# A nanobody against a bacterial Lrp/AsnC family regulator

The target, an Lrp/AsnC family transcriptional regulator or one domain of it: MTVQAYILIQTDVGKAADVAKAIAALKGVTQSEDVTGPYDVIVRAEARSVDELGRLVIAEVQALEGISRTLTCPVVHI

The starting nanobody: EVQLVESGGGLVQAGGSLRLSCVASGITVSTAVLAWYRQPPGNERDWVATIYRTVTGYADSVKGRFTVSRDNAKNTLYLQMNSLEPEDTATYYCWDVSRRIWGQGTLVTVSS

The two are predicted to dock like this:
């Protein structure tokens, strides 16, 4: 069973396109696009559990240079 | 033909250093999204480091000890590994994200 989330990312000025490309190197990232609006990159990711998804965000996504903020939005199925 | 070929692995004592190389052909290292992964014995491949243009990132377990870099003239990706620990024992792979191509891997064994 897998869980999915969208991760909204704020980057340092001028880094959105590079971050959007670099983040695709992380296991579980299925889509990544630089966008306009209050966030600079939107990522779709999947993991085996909510805990594993949280570790991806904290240990891997946030480990990329040029990321200033993240907001994780788990997908709900109701 | 597109290839990634890792080298530089071997046996090293804890606290030691190694530099791994990944020579690319058919891929331009300066424009590719490239990563190092490692597979400890009996485990899945774990992310180690990523480099793309001005963005780098490191797994928390290697941050401060490992450095990813590239030499565009030699079309080669490097991983400098310092302060090695037995837990770093694994087969190390380079990975081209867009083409989904792995190298053959290079074994690193860290003894205590």
């Amino acid at each position: 069973m897998t869980v999915q989330a969208y991760i909204l990312i704020q980057t340092d000025v001028g880094k959105a396109a590079d971050v959007a490309k670099a983040i695709a190197a992380l296991k579980g990232v299925t889509q990544s696009e630089d966008v306009t609006g209050p966030y600079d990159v939107i990522v779709r990711a999947e993991a085996r559990s909510v805990d594993e998804l949280g570790r991806l965000v904290i240990a891997e996504v946030q480990a990329l240079e040029g990321i200033s903020r993240t907001l994780t939005c788990p997908v709900v199925h109701i | 033909e597109v290839q990634l070929v890792e080298s530089g692995g071997g046996l090293v004592q804890a606290g030691g250093s190694l530099r791994l190389s990944c020579v690319a052909s058919g891929i331009t290292v300066s424009t590719a999204v490239l990563a190092w992964y490692r597979q400890p014995p009996g485990n899945e491949r774990d992310w180690v480091a990523t480099i793309y243009r001005t963005v780098t990132g490191y797994a928390d377990s290697v941050k401060g000890r490992f450095t990813v870099s590239r030499d565009n003239a030699k079309n080669t990706l490097y991983l400098q590994m310092n302060s090695l620990e037995p837990e770093d024992t694994a087969t190390y792979y380079c990975w081209d994200v867009s083409r989904r191509i792995w190298g053959q891997g290079t074994l690193v064994t860290v003894s205590s």

The site spanned two helical stretches of the target and the loops beside them. Along the first, the binder's three CDR loops met Asp18, Val19, Lys21 and the small alanines 22, 24 and 25. The binder's framework reached Leu26 and Lys27 and lay against the second stretch, around Glu60 and Ala63, while CDR2 hydrogen-bonded to the neighbouring Glu65. Numbering runs sequentially along each chain and follows no antibody scheme.

All structures and binding changes here came from a computational model, and none was measured. Each mutant was compared with the parent, meaning the best design up to that point.

## CDR1 and CDR2 along the first helix

The predicted outcome of changing arginine 53 to phenylalanine and tyrosine 58 to tryptophan was a large loss of binding. The binder's Arg53 had packed against the target's Asp18 in a salt bridge, while Tyr58 only grazed the target's Ala59 and Ala63. The mutant could not be placed reliably. Phenylalanine cannot pair with an acid, but the bulkier tryptophan may also have contributed.

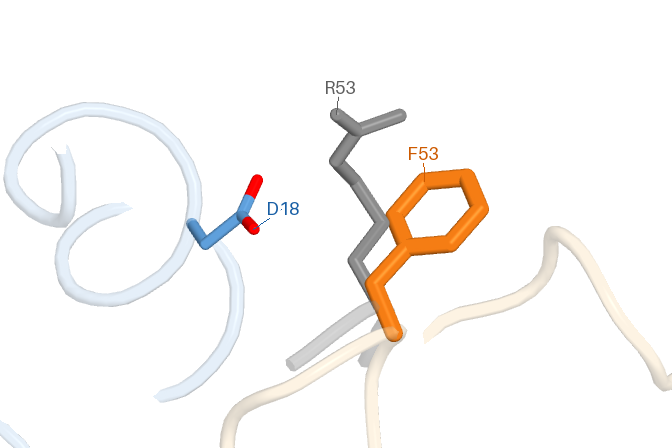
Arginine 53 to phenylalanine beside the target's Asp18, with the old side chain gray, the new one orange and target residues blue. These views use one predicted model apiece and draw its polar contacts as dashes; some don't hold up in repeat predictions, and the text doesn't count them.

A single change was made to the binder, valine 33 to glutamine, and predicted binding declined steeply. Val33 had rested on the target's Lys21 and Ala22, and with glutamine no dependable arrangement emerged. A longer, polar side chain probably suited this close, nonpolar contact poorly.

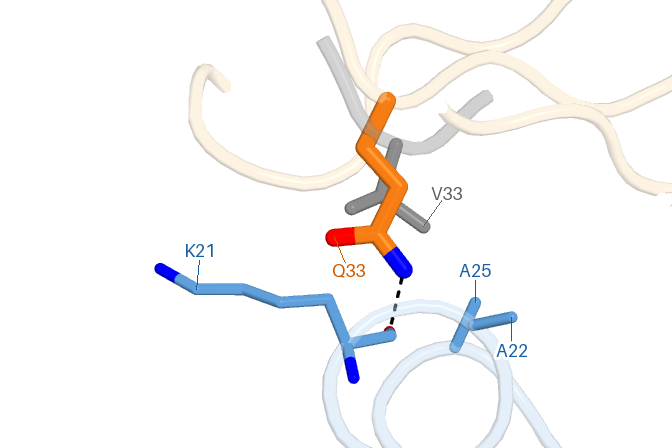
Valine 33 to glutamine, with the target's Lys21, Ala22 and Ala25.

With valine 55 changed to isoleucine and threonine 56 to glycine, the binder was predicted to fall far short of the parent. Val55 had nestled against the target's Asp18, Val19 and Ala22, and Thr56 had bonded to Glu65 through both backbone and side chain. The mutant's position was uncertain. Glycine removes the hydroxyl and loosens the backbone, while isoleucine adds bulk, and either could have mattered.

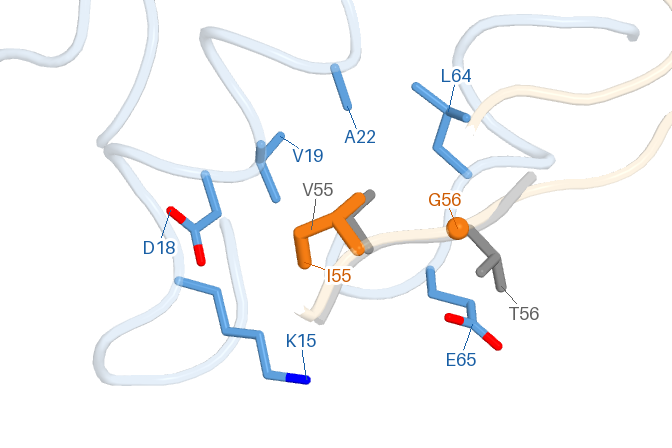
Valine 55 to isoleucine and threonine 56 to glycine, with target residues including Asp18, Val19, Ala22 and Glu65.

When we changed valine 33 to glutamine together with alanine 35 to tyrosine, we saw much looser binding in the model. Ala35 had only brushed the target's Ala25, and the mutant found no convincing fit. Glutamine 33 had already been costly alone, so this showed only that the tyrosine did not rescue it.

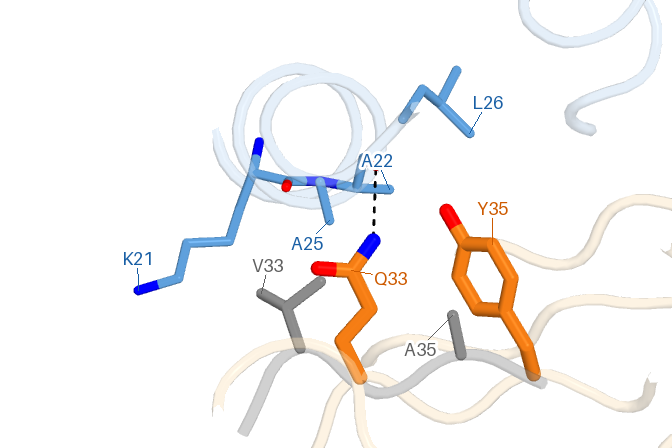
Valine 33 to glutamine and alanine 35 to tyrosine, with the target's Lys21, Ala22, Ala25 and Leu26.

When threonine 54 was changed to serine, predicted binding weakened greatly. Thr54 had hydrogen-bonded to the target's Asp18 and made a backbone hydrogen bond with Lys15. Serine keeps the hydroxyl and lacks only a methyl group, yet no trustworthy complex was found. The old contacts did not explain so large an effect.

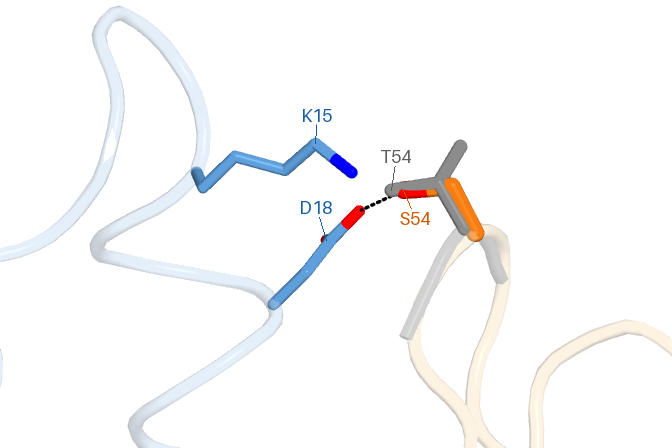
Threonine 54 to serine, with the target's Lys15 and Asp18.

The outcome of changing alanine 35 to valine was a severe loss of predicted binding. Alanine's faint contact with the target's Ala25 gave way to an unresolved binding position. A light contact need not mean spare room, and the branched side chain may have crowded the helix or the binder's own neighbouring residues.

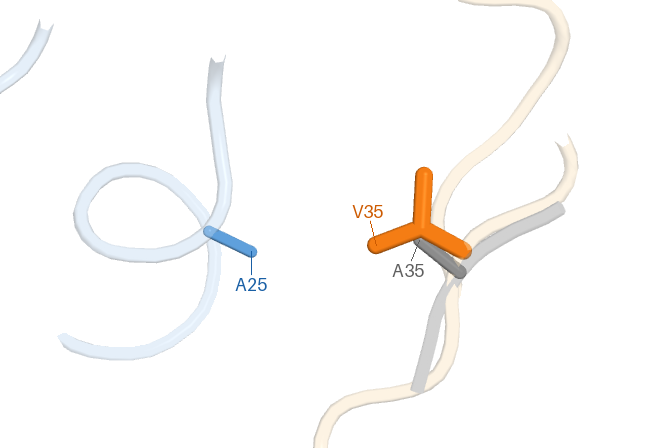
Valine in place of alanine 35, near the target's Ala25.

Valine 33 was changed to isoleucine and tyrosine 52 to phenylalanine, and the computed result was a sharp decline in binding. Both original residues had lain on the target's Lys21 and Ala22, with Tyr52 also covering Asp18. The model could not settle the mutant on the target. The added carbon and the missing hydroxyl came together, so neither could be singled out.

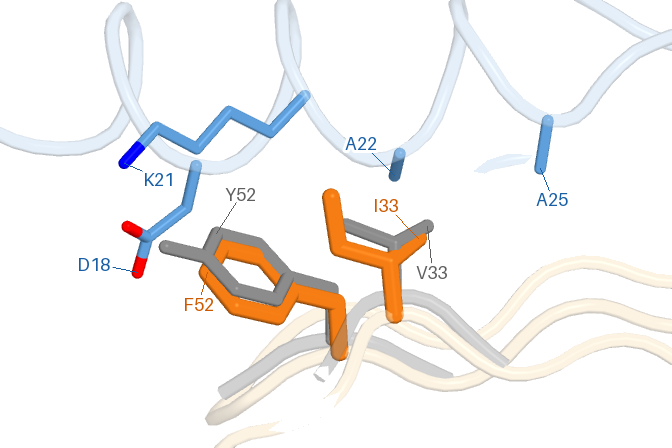
Tyrosine 52 to phenylalanine and valine 33 to isoleucine, with the target's Asp18, Lys21, Ala22 and Ala25.

Carrying the change of alanine 35 to leucine, the binder was expected to underperform the parent by a wide margin. Again no credible complex replaced the one in which alanine skimmed the target's Ala25. Leucine branches farther from the backbone than valine, so size seemed a likelier problem than branch position.

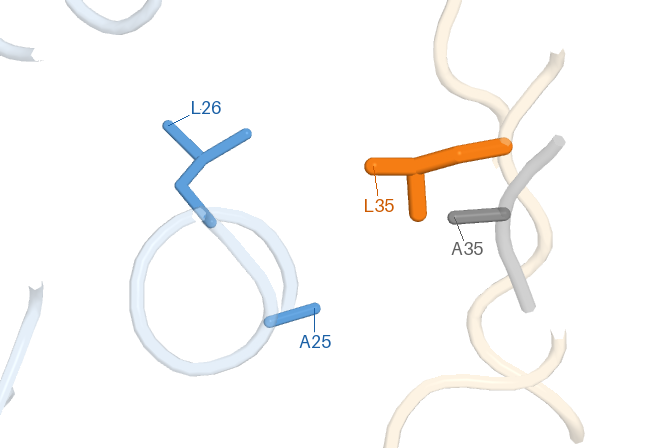
Alanine 35 to leucine, with the target's Ala25 and Leu26.

## CDR2 between the two helices

On changing glycine 57 to leucine, we saw far looser predicted binding. Gly57 had sat just within reach of the target's Ala63 and Leu64, and the mutant had no well-defined placement. Glycine lets a backbone approach a surface closely, and a side chain here may have held the chains apart.

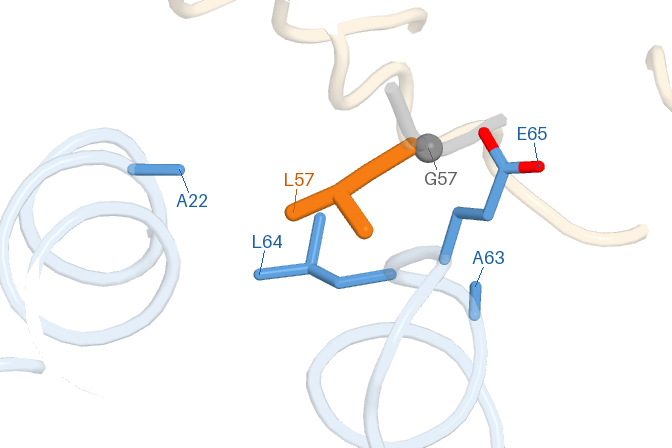
Glycine 57 to leucine, laid onto the parent's pose, with the target's Ala22, Ala63, Leu64 and Glu65.

When threonine 54 was changed to glutamate and tyrosine 58 to valine, predicted binding improved. Glu54 made no lasting contact with the target, giving up threonine's bonds to Lys15 and Asp18, and Val58 only skimmed Ala63. Elsewhere, the binder's Val33 lost its packing on Ala22, but its Asp60 now lay against the target's Ala59 and formed a backbone-to-backbone hydrogen bond with it.

The binder may have shifted slightly toward the second helix, though neither change could be credited alone. Evidently threonine's bonds were dispensable in this setting, which left the serine result unexplained. This mutant became the parent, and both changes were carried forward.

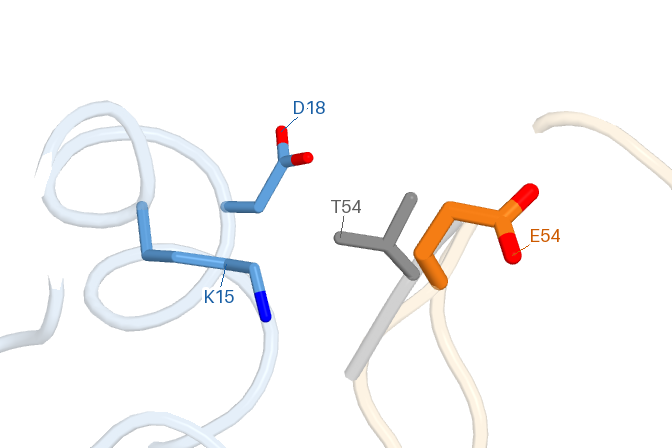
Threonine 54 to glutamate, with the target's Lys15 and Asp18.

The predicted outcome of changing threonine 56 and glycine 57 both to tyrosine was a heavy loss of binding. The parent had hydrogen bonds from Thr56 to the target's Glu65 and a close approach at Gly57, whereas the mutant could not be positioned with any certainty. The large rings plausibly did not fit beside the target's Ala63 and Leu64.

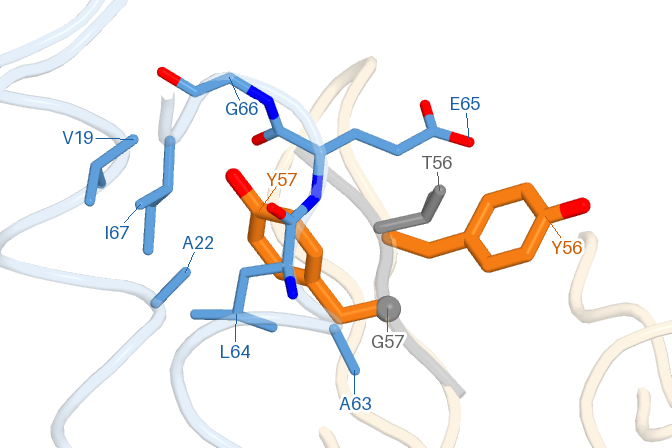
Glycine 57 and threonine 56 to tyrosine, laid onto the parent's pose, with target residues including Ala22, Ala63, Leu64 and Glu65.

Glycine 57 was changed to alanine, and modelled binding declined greatly. Adding just a methyl group near the target's Ala63 and Leu64 left the complex poorly defined. Either there was almost no room, or the strand needed a backbone shape that glycine adopts most easily.

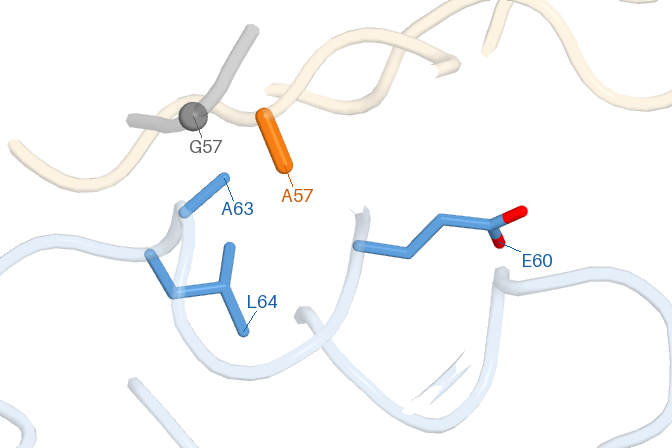
Glycine 57 to alanine, with the target's Glu60, Ala63 and Leu64.

With threonine 56 changed to isoleucine, the binder was predicted to trail the parent by far. Ile56 kept the backbone hydrogen bond to the target's Glu65, but had no hydroxyl for the side-chain bond. The binder's Asp60 also lost its packing and hydrogen bond with the target's Ala59. The hydroxyl thus appeared to help seat this whole stretch, and glycine, tried earlier, lacked it too.

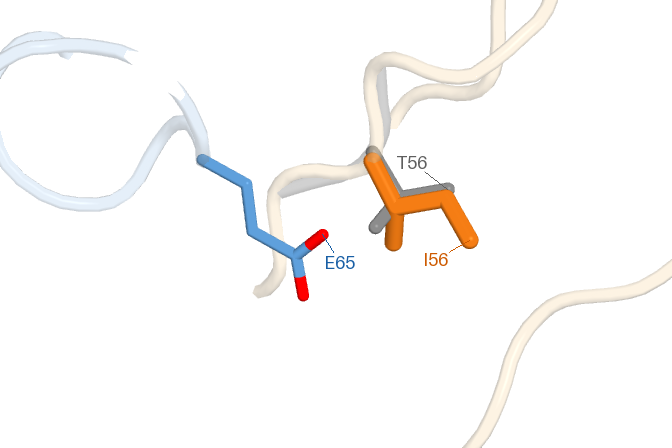
Threonine 56 to isoleucine, beside the target's Glu65.

## CDR3 and the flanks of CDR2

When we changed valine 97 to tyrosine, we saw much looser computed binding. This CDR3 valine had packed on the target's Ala24 and Ala25, and the mutant yielded no reliable arrangement. Alanines make a low, nonpolar surface that a compact side chain can cover, and the long ring probably overfilled the space.

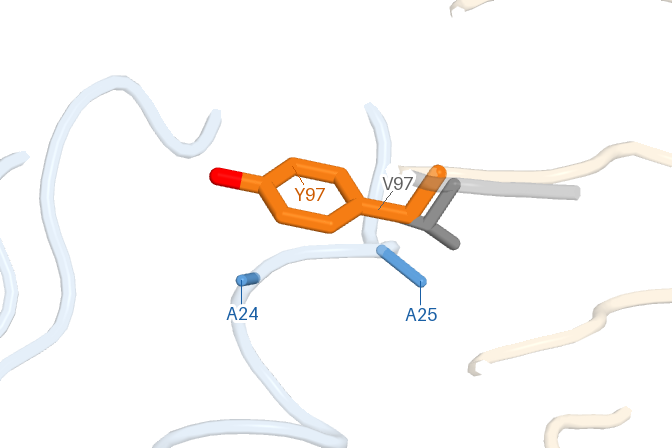
Valine 97 to tyrosine, with the target's Ala24 and Ala25.

When glycine 57 was changed to tryptophan, predicted binding weakened drastically. The largest side chain took the place of a slight contact with the target's Ala63 and Leu64, and the binder's location became uncertain. This agreed with the inference from alanine and leucine that the position tolerated no side chain.

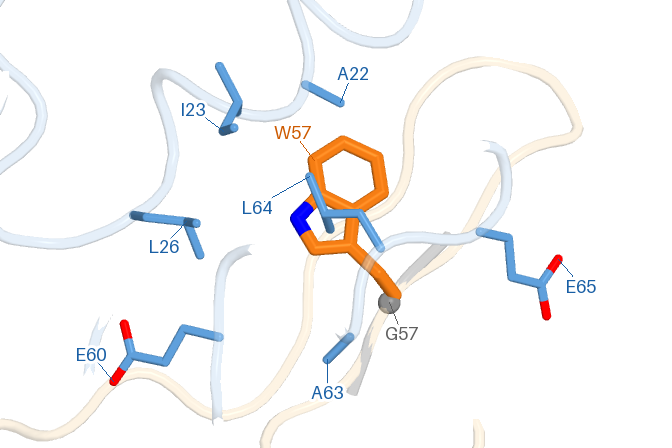
Glycine 57 to tryptophan, laid onto the parent's pose, with target residues including Ala22, Leu26, Ala63 and Leu64.

The outcome of changing alanine 59 to tyrosine was a gain in predicted binding. The binder's alanine had hardly reached the target's own Ala59, whereas the tyrosine packed on both that residue and Glu60. The binder's Asp46 also gained a salt bridge to the target's Lys27. Here there seemed to be room for a ring to lie along the helix. The change was kept, and this mutant became the parent.

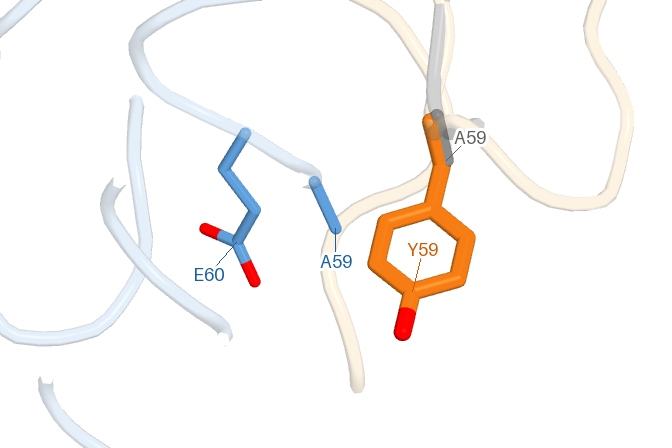
Alanine 59 to tyrosine, with the target's Ala59 and Glu60.

Valine 58 and tyrosine 59 were both changed to phenylalanine, and predicted binding declined sharply. Phe58 merely grazed the target's Ala63, as valine had, and Phe59 held on to the target's Ala59 but lost Glu60. The binder's Val33 regained Ala22. However, the binder's Arg45 lost a backbone hydrogen bond to Lys27, Asp46 lost its salt bridge there, and Asp60 lost its hydrogen bond to the target's Ala59. Either the missing hydroxyl at 59 or the restored ring at 58 could have shifted the binder.

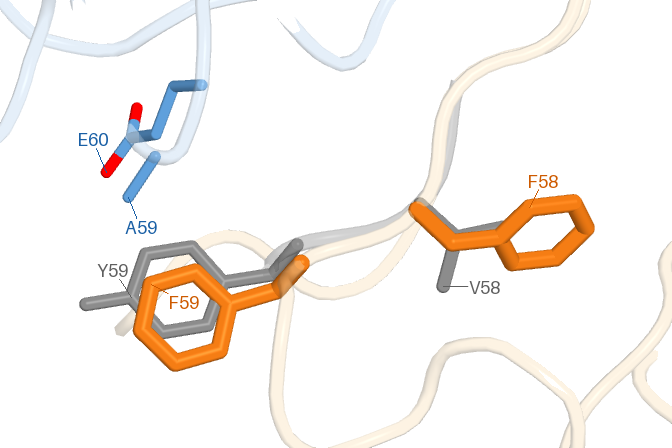
Tyrosine 59 and valine 58 to phenylalanine, with the target's Ala59 and Glu60.

With tyrosine 52 changed to lysine, the binder was expected to do far worse than the parent. The ring had spread over the target's Asp18, Lys21 and Ala22, and the mutant gave no dependable complex. Lysine might in principle pair with Asp18, but it offers no flat face and would bring positive charge near Lys21.

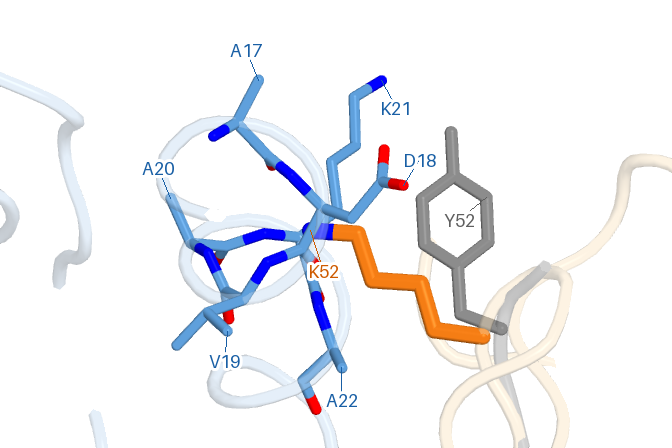
Tyrosine 52 to lysine, laid onto the parent's pose, with target residues including Asp18, Lys21 and Ala22.

## The whole interface

The best design combined threonine 54 to glutamate, tyrosine 58 to valine and alanine 59 to tyrosine. Its interface was modelled with confidence, and it was predicted to bind far better than the start.

Its sequence: EVQLVESGGGLVQAGGSLRLSCVASGITVSTAVLAWYRQPPGNERDWVATIYREVTGVYDSVKGRFTVSRDNAKNTLYLQMNSLEPEDTATYYCWDVSRRIWGQGTLVTVSS

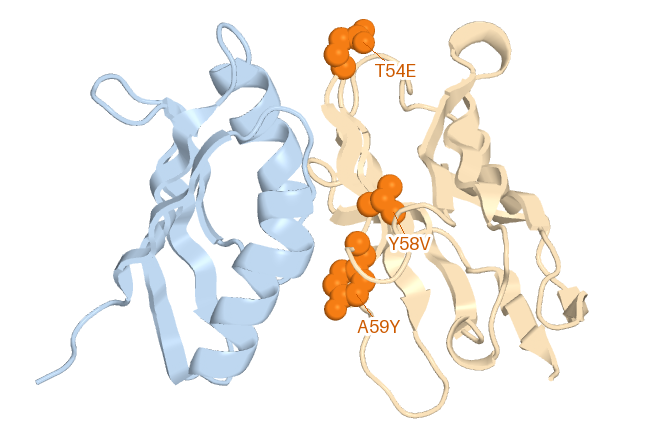
The final complex, with the target pale blue, the binder pale orange and the side chains that differ from the start as orange spheres.

On the target's first helix, the predictions favored compact, nonpolar binder residues: valines at 33 and 97 and alanine at 35. They also favored the ring of Tyr52. Val55 and Arg53, with its salt bridge to the target's Asp18, remained in place, though neither was changed alone.

Toward the second helix, they favored Thr56 for hydrogen bonding to the target's Glu65, glycine at 57, and Tyr59 lying on the target's Ala59 and Glu60. Glu54 and Val58 were favored as a pair, despite making little contact themselves.

The binder's framework, never varied, carried much of the remaining interface. Trp47 covered the target's Leu26, Glu60, Ala63 and Leu64, and Asp60 bonded to the backbone of the target's Ala59. Tyr37, Arg45 and the acidic Glu44 and Asp46 gathered around the target's Lys27, with Glu44 also pairing with Arg48.

The predictions argued against larger side chains at binder positions 33, 35 and 97, any side chain at 57, lysine at 52, serine at 54 and a nonpolar replacement for Thr56. Added bulk was favored only at 59, where a tyrosine could reach more of the target's helix.